User: The target is a DUF5675 domain-containing protein from Gammaproteobacteria.

Target sequence: MLTLYRKYFPDRTESELTMPDGTKICFLERPDLNNIPFKSCIPEGVYIVDRDYTGQHQFYRLRDVEGRTDIEIHLANYVHQLAGCLAPCMKIVDGVGINSEAAMDILLEWFGDSSWILEITHELD

Starting nanobody sequence: QVQLVQSGGGLVQAGGSLRLSCAASVRLSSLVVIGWYRQAPGKQRELVADIRLSDRLFYADSGKGRFTISRDNAKNTVYLQMNRLKPEDTAVYYCHAIFQEGGPSEAWGQGTQVTVSS

This is the structural model for those sequences.
């Protein structure tokens, strides 16, 4: 199980995932607006992530997100490109994701066609 | 194949307490996460509390400070202690687990009705 640690901002959510070898990937998400479809990031929790060959972007999809459909992990650089999906990137600068393709290539190398488990949480003070 | 068998629940007055139980057919240490969801009539199912393989506990805001999740490893059982119950806690409560056997899988308990009268 990999753990995604969120930081919440008024206009976005920025997260960090550490791969088993210590490699760090950031994620860009929408702000937390109580799981409102198309506007909010998804609820914190533990999700199964499947390889997705049927979606528009064909990378990864989160299984059974409560109150949501088509929650993907896909390429994006800007929050407005996300309808609640998660965009991997190598770093985030002023709310903009950098090098989303390289970050996705790391996920594809680790997981390929296999399903995996993702915990989404925030750090406690 | 993981099976989750629930017990407990029922009718209680507001301010009362209930303890829900969920017995797993496997050792709890083999699960990635085990916990409780609830679904009230006409509402979406929501996470209430869980225990993660890292022993991290999670509590949703709706029950934080009133609900306590715990486990008995010898009995392969997880408990949800619900105190100071409110009418808005009325729902069907489902035990849920995620586990890894070849690949990620999940199991659901049969559901237990909790009804809190005002």
């Amino acid at each position: 199980m990999l753990t995604l640690y969120r930081k919440y901002f008024p206009d976005r959510t920025e997260s960090e995932l550490t791969m088993p070898d210590g490699t760090k990937i950031c994620f860009l998400e929408r702000p937390d607006l109580n799981n409102i479809p198309f506007k909010s990031c998804i609820p914190e929790g533990v999700y199964i992530v499947d390889r997705d060959y049927t979606g528009q972007h064909q990378f990864y999809r989160l299984r059974d997100v409560e109150g949501r459909t088509d929650i993907e992990i896909h390429l994006a650089n800007y929050v407005h490109q996300l309808a609640g999906c998660l965009a991997p990137c190598m770093k985030i600068v002023d709310g903009v994701g950098i090098n989303s393709e390289a970050a996705m290539d790391i996920l594809l190398e680790w997981f390929g066609d296999s399903s995996w488990i993702l915990e989404i949480t925030h750090e406690l003070d | 194949q993981v099976q989750l068998v629930q017990s407990g629940g029922g009718l209680v007055q507001a301010g009362g307490s209930l303890r829900l139980s969920c017995a797993a057919s496997v050792r709890l240490s083999s699960l990635v996460v085990i916990g409780w969801y609830r679904q009230a009539p006409g509402k979406q199912r929501e996470l209430v509390a869980d225990i993660r393989l890292s022993d991290r506990l999670f509590y949703a805001d709706s029950g934080k400070g009133r609900f306590t999740i715990s486990r008995d490893n010898a009995k392969n059982t997880v408990y949800l202690q619900m105190n100071r119950l409110k009418p808005e806690d009325t729902a069907v409560y489902y035990c849920h687990a995620i586990f890894q056997e070849g690949g990620p899988s999940e199991a659901w308990g049969q559901g237990t009705q909790v009804t809190v009268s005002s």

All structures and binding outcomes here are computed predictions, not measurements.

Up, down or flat: how does F58Y affect predicted binding?

Expert: Flat. The binder's Phe58, in CDR2 with residues numbered sequentially along the chain, only grazes the target's Glu44. Tyrosine adds a hydroxyl but finds no lasting contact, so the starting design stays.

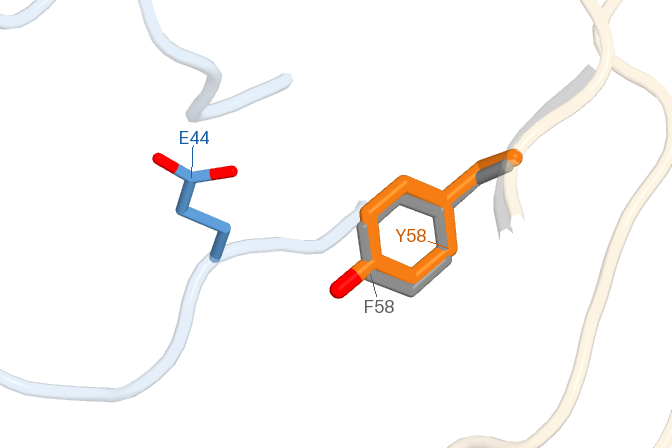
F58Y near the target's Glu44, with the old side chain gray, the new one orange and target residues blue. Here and below, any dashes link polar atoms that lie close in one sampled model; the description keeps to bonds found in a majority of the models.

User: Would S105K hurt the binder's grip on the target?

Expert: No, it is predicted to improve it. Ser105 in CDR3 brushes the target's Ile48, while lysine has no steady partner, so local contacts don't explain the gain. Farther off, the binder's Arg56 trades the target's Tyr5 for Thr121, Glu123 and Asp125. S105K is carried forward.

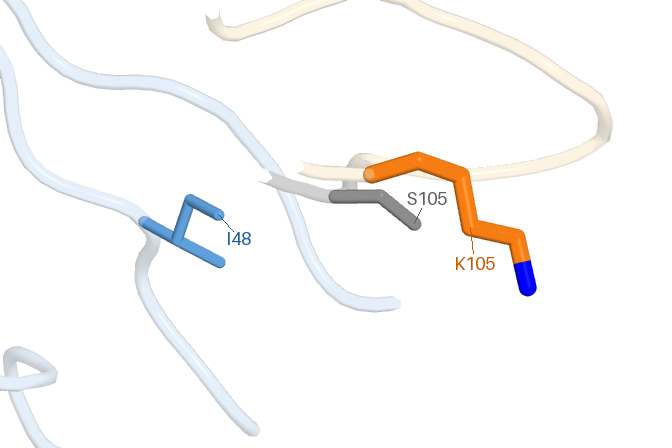
S105K beside the target's Ile48.

User: Evaluate the effect of I98Y with E106I on affinity.

Expert: Predicted affinity falls sharply. In the best design so far, both CDR3 residues rest on the target's Ile48, and Ile98 also meets its Ile117. The candidate has no reliable bound structure. Tyrosine may crowd that hydrophobic patch, but the pair doesn't reveal which mutation is responsible.

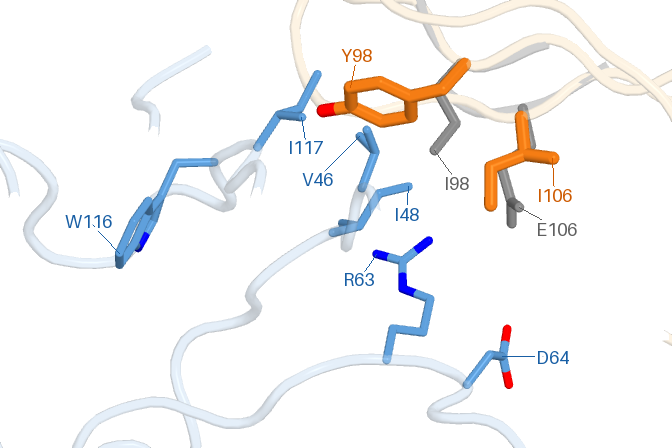
I98Y and E106I overlaid on the earlier pose, near the target's Ile48, Asp64 and Ile117.

User: Does S54I send predicted binding up, down or leave it flat?

Expert: Flat. Ser54 in CDR2 skims the target's Glu119 and Asp125, and isoleucine holds no contact, so its hydrophobic surface seems to go unused. Elsewhere some contacts form and others break. Serine stays.

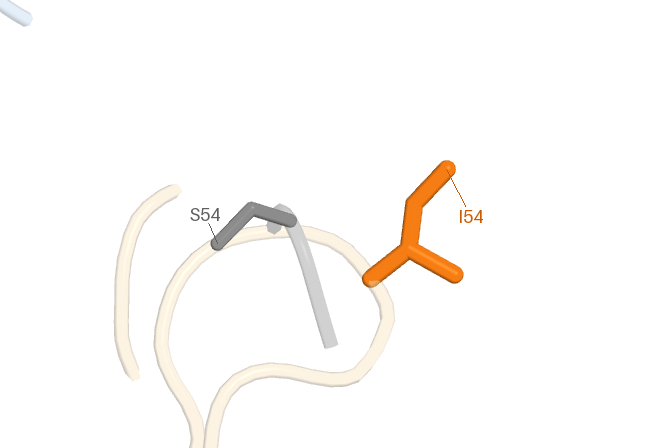
S54I, with the old binder overlaid on the new pose and no target residue near enough to draw.

User: Would E106Y weaken the binder's hold?

Expert: No, predicted binding improves. Glu106 in CDR3 lies against the target's Ile48 but puts a negative charge near its Asp64. Tyrosine packs against the target's Ile48, Arg63 and Asp64 and hydrogen-bonds to the backbones of Ile48 and Arg63. In the binder's framework, Gln44 also gains contacts with the target's Asn35 and Gly67, and Arg45 with its Glu66. Relief of repulsion and added packing probably both help. E106Y joins S105K.

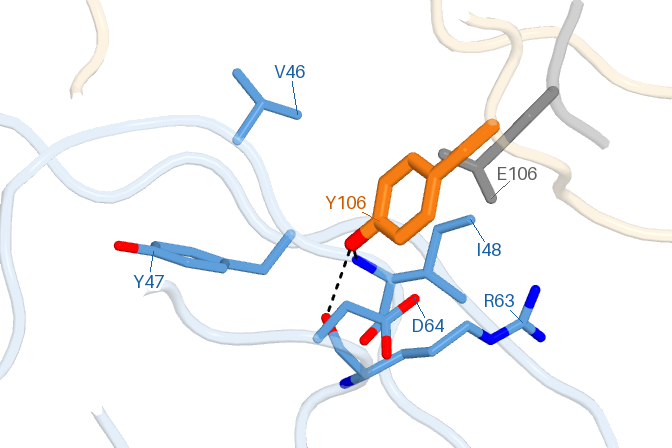
E106Y with the target's Ile48, Arg63 and Asp64.

User: What is the effect of R56S on affinity?

Expert: No discernible effect is predicted. Arg56 in CDR2 forms a salt bridge with the target's Glu119, and serine keeps no contact. That bridge looks dispensable, perhaps because the binder's Arg52 pairs with the same glutamate. Arg56 stays.

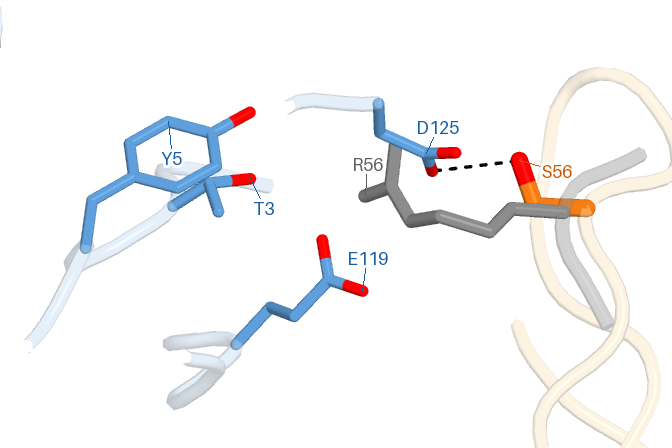
R56S near the target's Thr3, Tyr5, Glu119 and Asp125.

User: Up, down or flat for S54Q with Y106H?

Expert: Flat, by prediction. Binder position 54 has no stable contact either way. His106 still rests on the target's Ile48 but loses tyrosine's backbone hydrogen bonds and its packing with Arg63 and Asp64. This suggests that a ring without negative charge may matter more than those bonds. Neither mutation is kept.

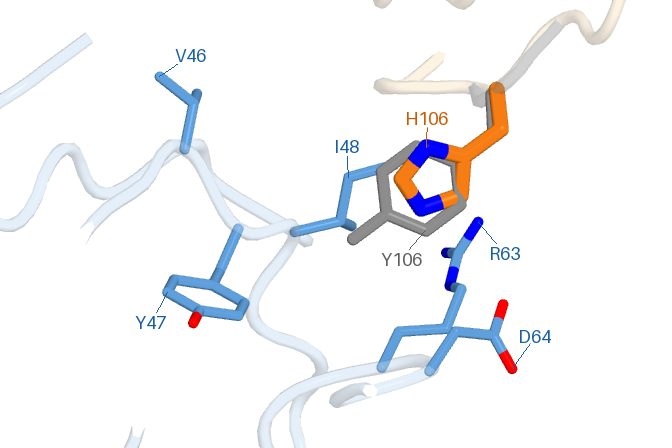
Y106H with the target's Ile48, Arg63 and Asp64.

User: Would P104R with Y106F hurt the grip?

Expert: Yes, predicted binding is much weaker. Pro104 in CDR3 nestles against the target's Ile48, Ser115 and Ile117, and Tyr106 bonds to the target's backbone nearby. The candidate cannot be placed with confidence. Since histidine does without those bonds, I suspect the long, charged arginine more than the missing hydroxyl, though neither is isolated.

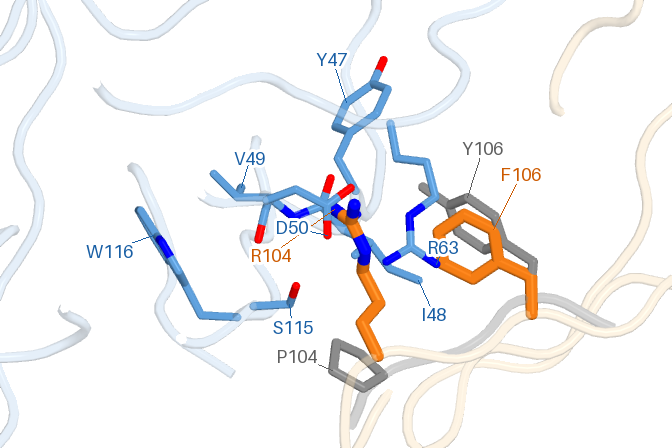
P104R and Y106F overlaid on the earlier pose, near the target's Ile48, Arg63, Ser115 and Trp116.

User: Evaluate I98M together with Y106L.

Expert: Predicted affinity decreases. Met98 touches the target's Val46, Ile48 and Ile117, as isoleucine does, while Leu106 keeps only Ile48 of tyrosine's partners. The binder shifts, and its framework loses contacts with the target's Asn35, Glu66 and Gly67. Either change of shape could be responsible.

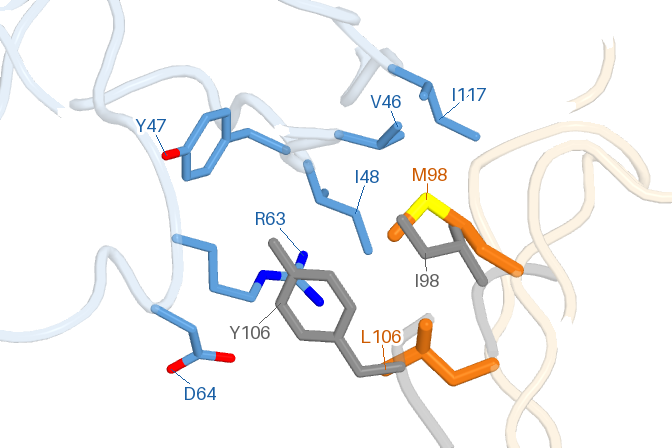
Y106L and I98M with the target's Val46, Ile48, Arg63 and Ile117.

User: Up, down or flat: how does S54P with F58Y affect predicted binding?

Expert: Up. Tyr58 now hydrogen-bonds to the target's Glu44, which phenylalanine only brushes. Pro54, like serine, has no steady contact, but it may stiffen CDR2. F58Y alone is flat in the starting design, so the gain can't simply be credited to tyrosine. Both mutations join S105K and E106Y in the best design so far.

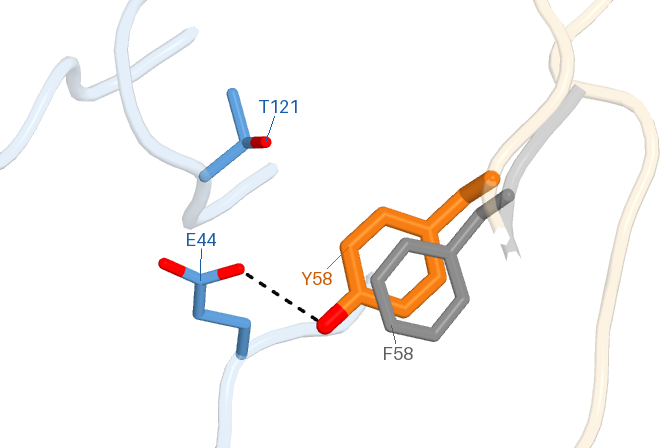
F58Y with the target's Glu44 and Thr121.

User: Would I98E loosen the binder's hold?

Expert: Yes, it is expected to weaken binding greatly. Ile98 sits on the target's Val46, Ile48 and Ile117, and with glutamate no dependable complex emerges. Burying a charge among these nonpolar side chains probably costs too much, since they cannot replace the water it sheds.

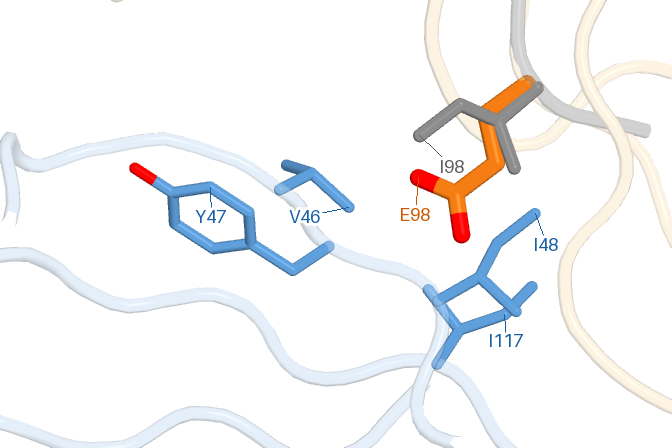
I98E overlaid on the earlier pose, with the target's Val46, Ile48 and Ile117.

User: How does R52K affect affinity?

Expert: Modelled affinity decreases. Arg52 in CDR2 lies against the target's Val46 and forms a salt bridge with its Glu119. Lysine keeps the bridge but exchanges Val46 for the target's Met1, and the binder's Tyr58 loses its bond to Glu44. Charge alone seems insufficient, and arginine's broad, flat tip may fit better.

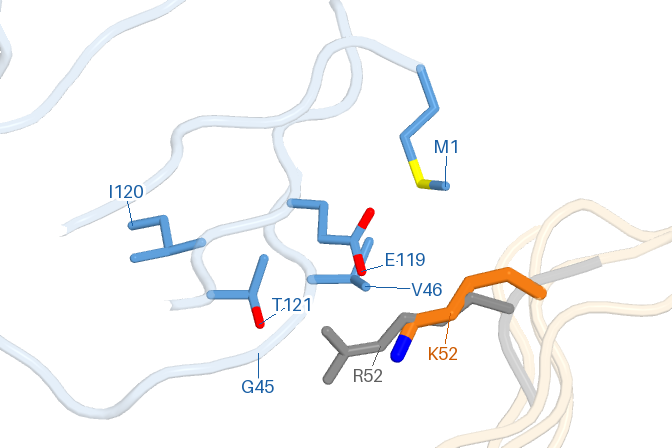
R52K with the target's Met1, Val46 and Glu119.

User: Up, down or flat for Y58W with Y106W?

Expert: Far down, in the prediction. The binder's Tyr58 bonds to the target's Glu44, and Tyr106 fits against its Ile48, Arg63 and Asp64. With both tryptophans, no convincing bound arrangement appears. The larger rings may not fit, though either site could be the cause.

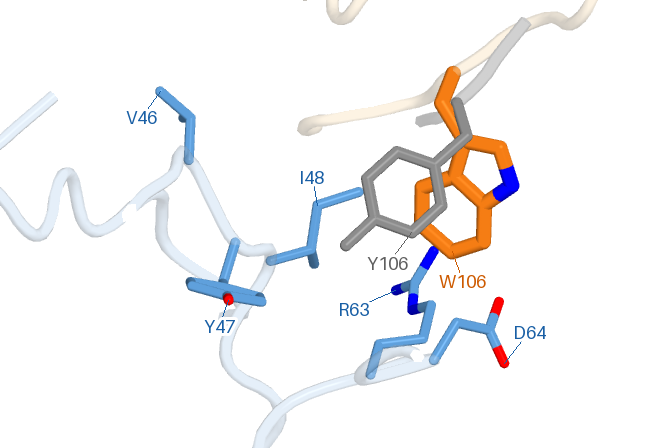
Y106W overlaid on the earlier pose, with the target's Ile48, Arg63 and Asp64.

User: Would V32D with P104F hurt binding?

Expert: Yes, a large loss is predicted. Val32 in CDR1 contacts the target's Met1 and Ile117, while Pro104 fits against its Ile48, Ser115, Trp116 and Ile117. The candidate has no trustworthy placement. Aspartate brings charge to a nonpolar contact and phenylalanine brings bulk to a close one, and either might be enough.

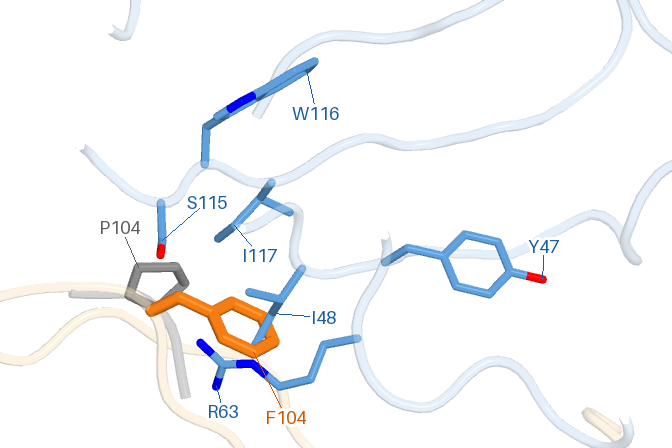
P104F overlaid on the earlier pose, with the target's Ile48, Ser115, Trp116 and Ile117.

User: Evaluate the effect of I98W on affinity.

Expert: Computed affinity drops steeply. Isoleucine's packing against the target's Val46, Ile48 and Ile117 gives way to a complex too uncertain to read. Tryptophan is hydrophobic but much larger, so this site appears to limit size as well as charge.

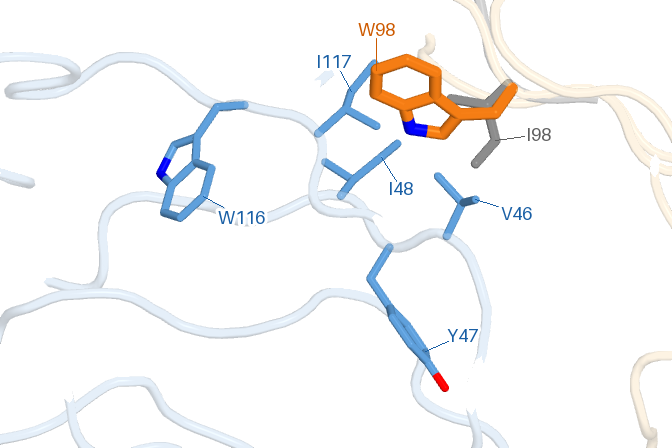
I98W overlaid on the earlier pose, with the target's Val46, Ile48, Trp116 and Ile117.

User: Up, down or flat: what does Y58M do to predicted binding?

Expert: Flat. Methionine gives up tyrosine's hydrogen bond to the target's Glu44 and makes no lasting contact instead. That bond therefore seems to contribute little, which hints that Pro54 matters in the earlier paired gain. Tyr58 stays.

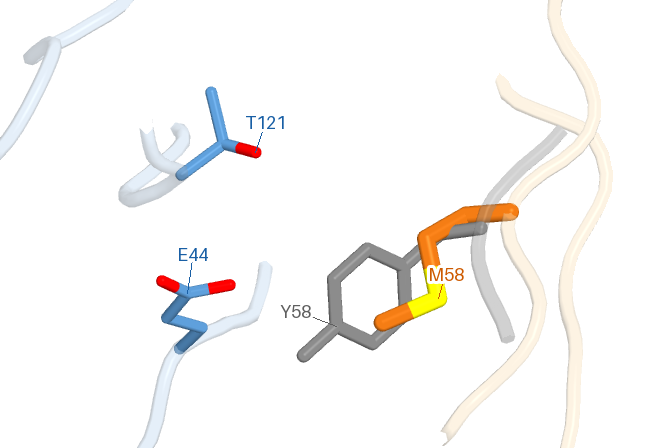
Y58M with the target's Glu44 and Thr121.

User: Would P104D hurt the binder's grip?

Expert: Yes, predicted binding is far weaker. Proline's close fit with the target's Ile48, Ser115, Trp116 and Ile117 is lost. The binder sits differently, with aspartate only skimming the target's Met1, Leu2 and Ile117. A carboxylate probably suits this largely nonpolar patch poorly, and CDR3 may also miss proline's rigidity.

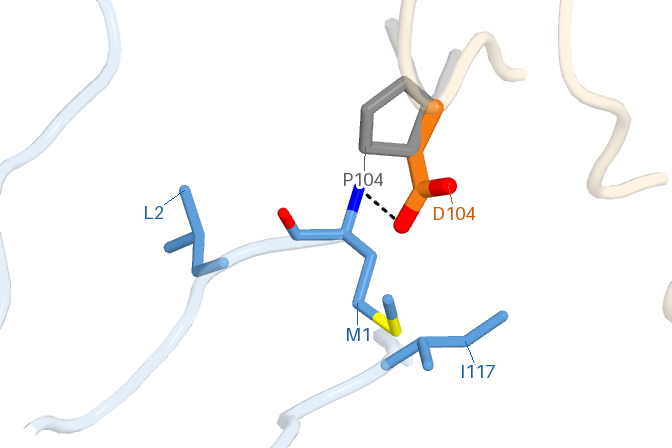
P104D, with the old binder overlaid on the new pose, near the target's Met1, Leu2 and Ile117.

User: What is the effect of I98M alone on affinity?

Expert: Predicted affinity decreases. Methionine keeps the contacts with the target's Val46, Ile48 and Ile117 and adds Tyr47, while the binder's Tyr106 swaps its backbone hydrogen bonds for one to the target's Asp64. The contacts don't clearly explain the loss, but a flexible chain may seat less well than branched isoleucine. I98M could thus account for the earlier drop alongside Y106L.

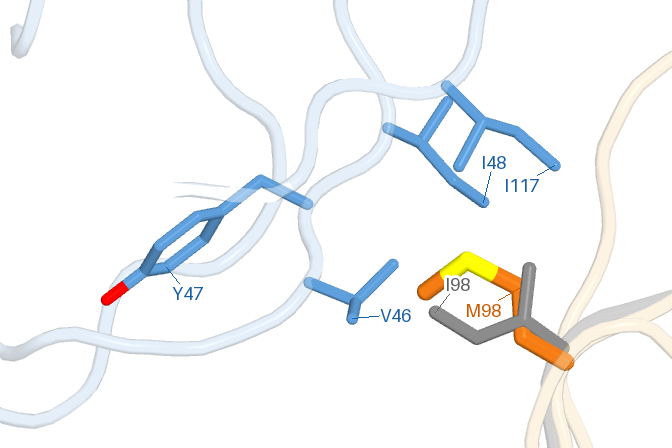
I98M with the target's Val46, Tyr47, Ile48 and Ile117.

User: Which design is best overall?

Expert: The one carrying S54P, F58Y, S105K and E106Y. It is predicted to bind far better than the start, with a confidently modelled interface.

Final sequence: QVQLVQSGGGLVQAGGSLRLSCAASVRLSSLVVIGWYRQAPGKQRELVADIRLPDRLYYADSGKGRFTISRDNAKNTVYLQMNRLKPEDTAVYYCHAIFQEGGPKYAWGQGTQVTVSS

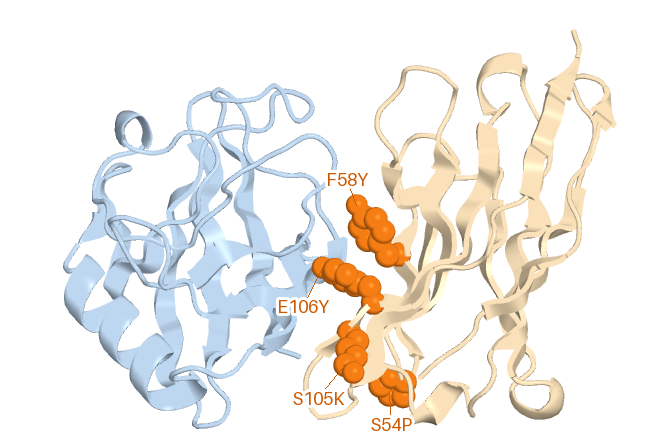
The whole final complex, with the target pale blue, the binder pale orange and side chains that differ from the start as orange spheres.

User: What does this target want from a binder?

Expert: The predictions favor compact, nonpolar side chains over the target's Val46, Ile48 and Ile117. The binder's Ile98 and Pro104 carry that contact, with Val32 and Val33 alongside. At binder position 106, near the target's Asp64, they favor an uncharged ring such as tyrosine, with histidine apparently tolerated. At position 52 they prefer arginine to lysine opposite the target's Glu119.

Binder positions 54, 56 and 58 are more forgiving, and Pro54 and Lys105 belong to the best design without steady target contacts. The predictions argue against charge, bulk or even methionine at 98, against replacing Pro104, and against a negative charge at 106.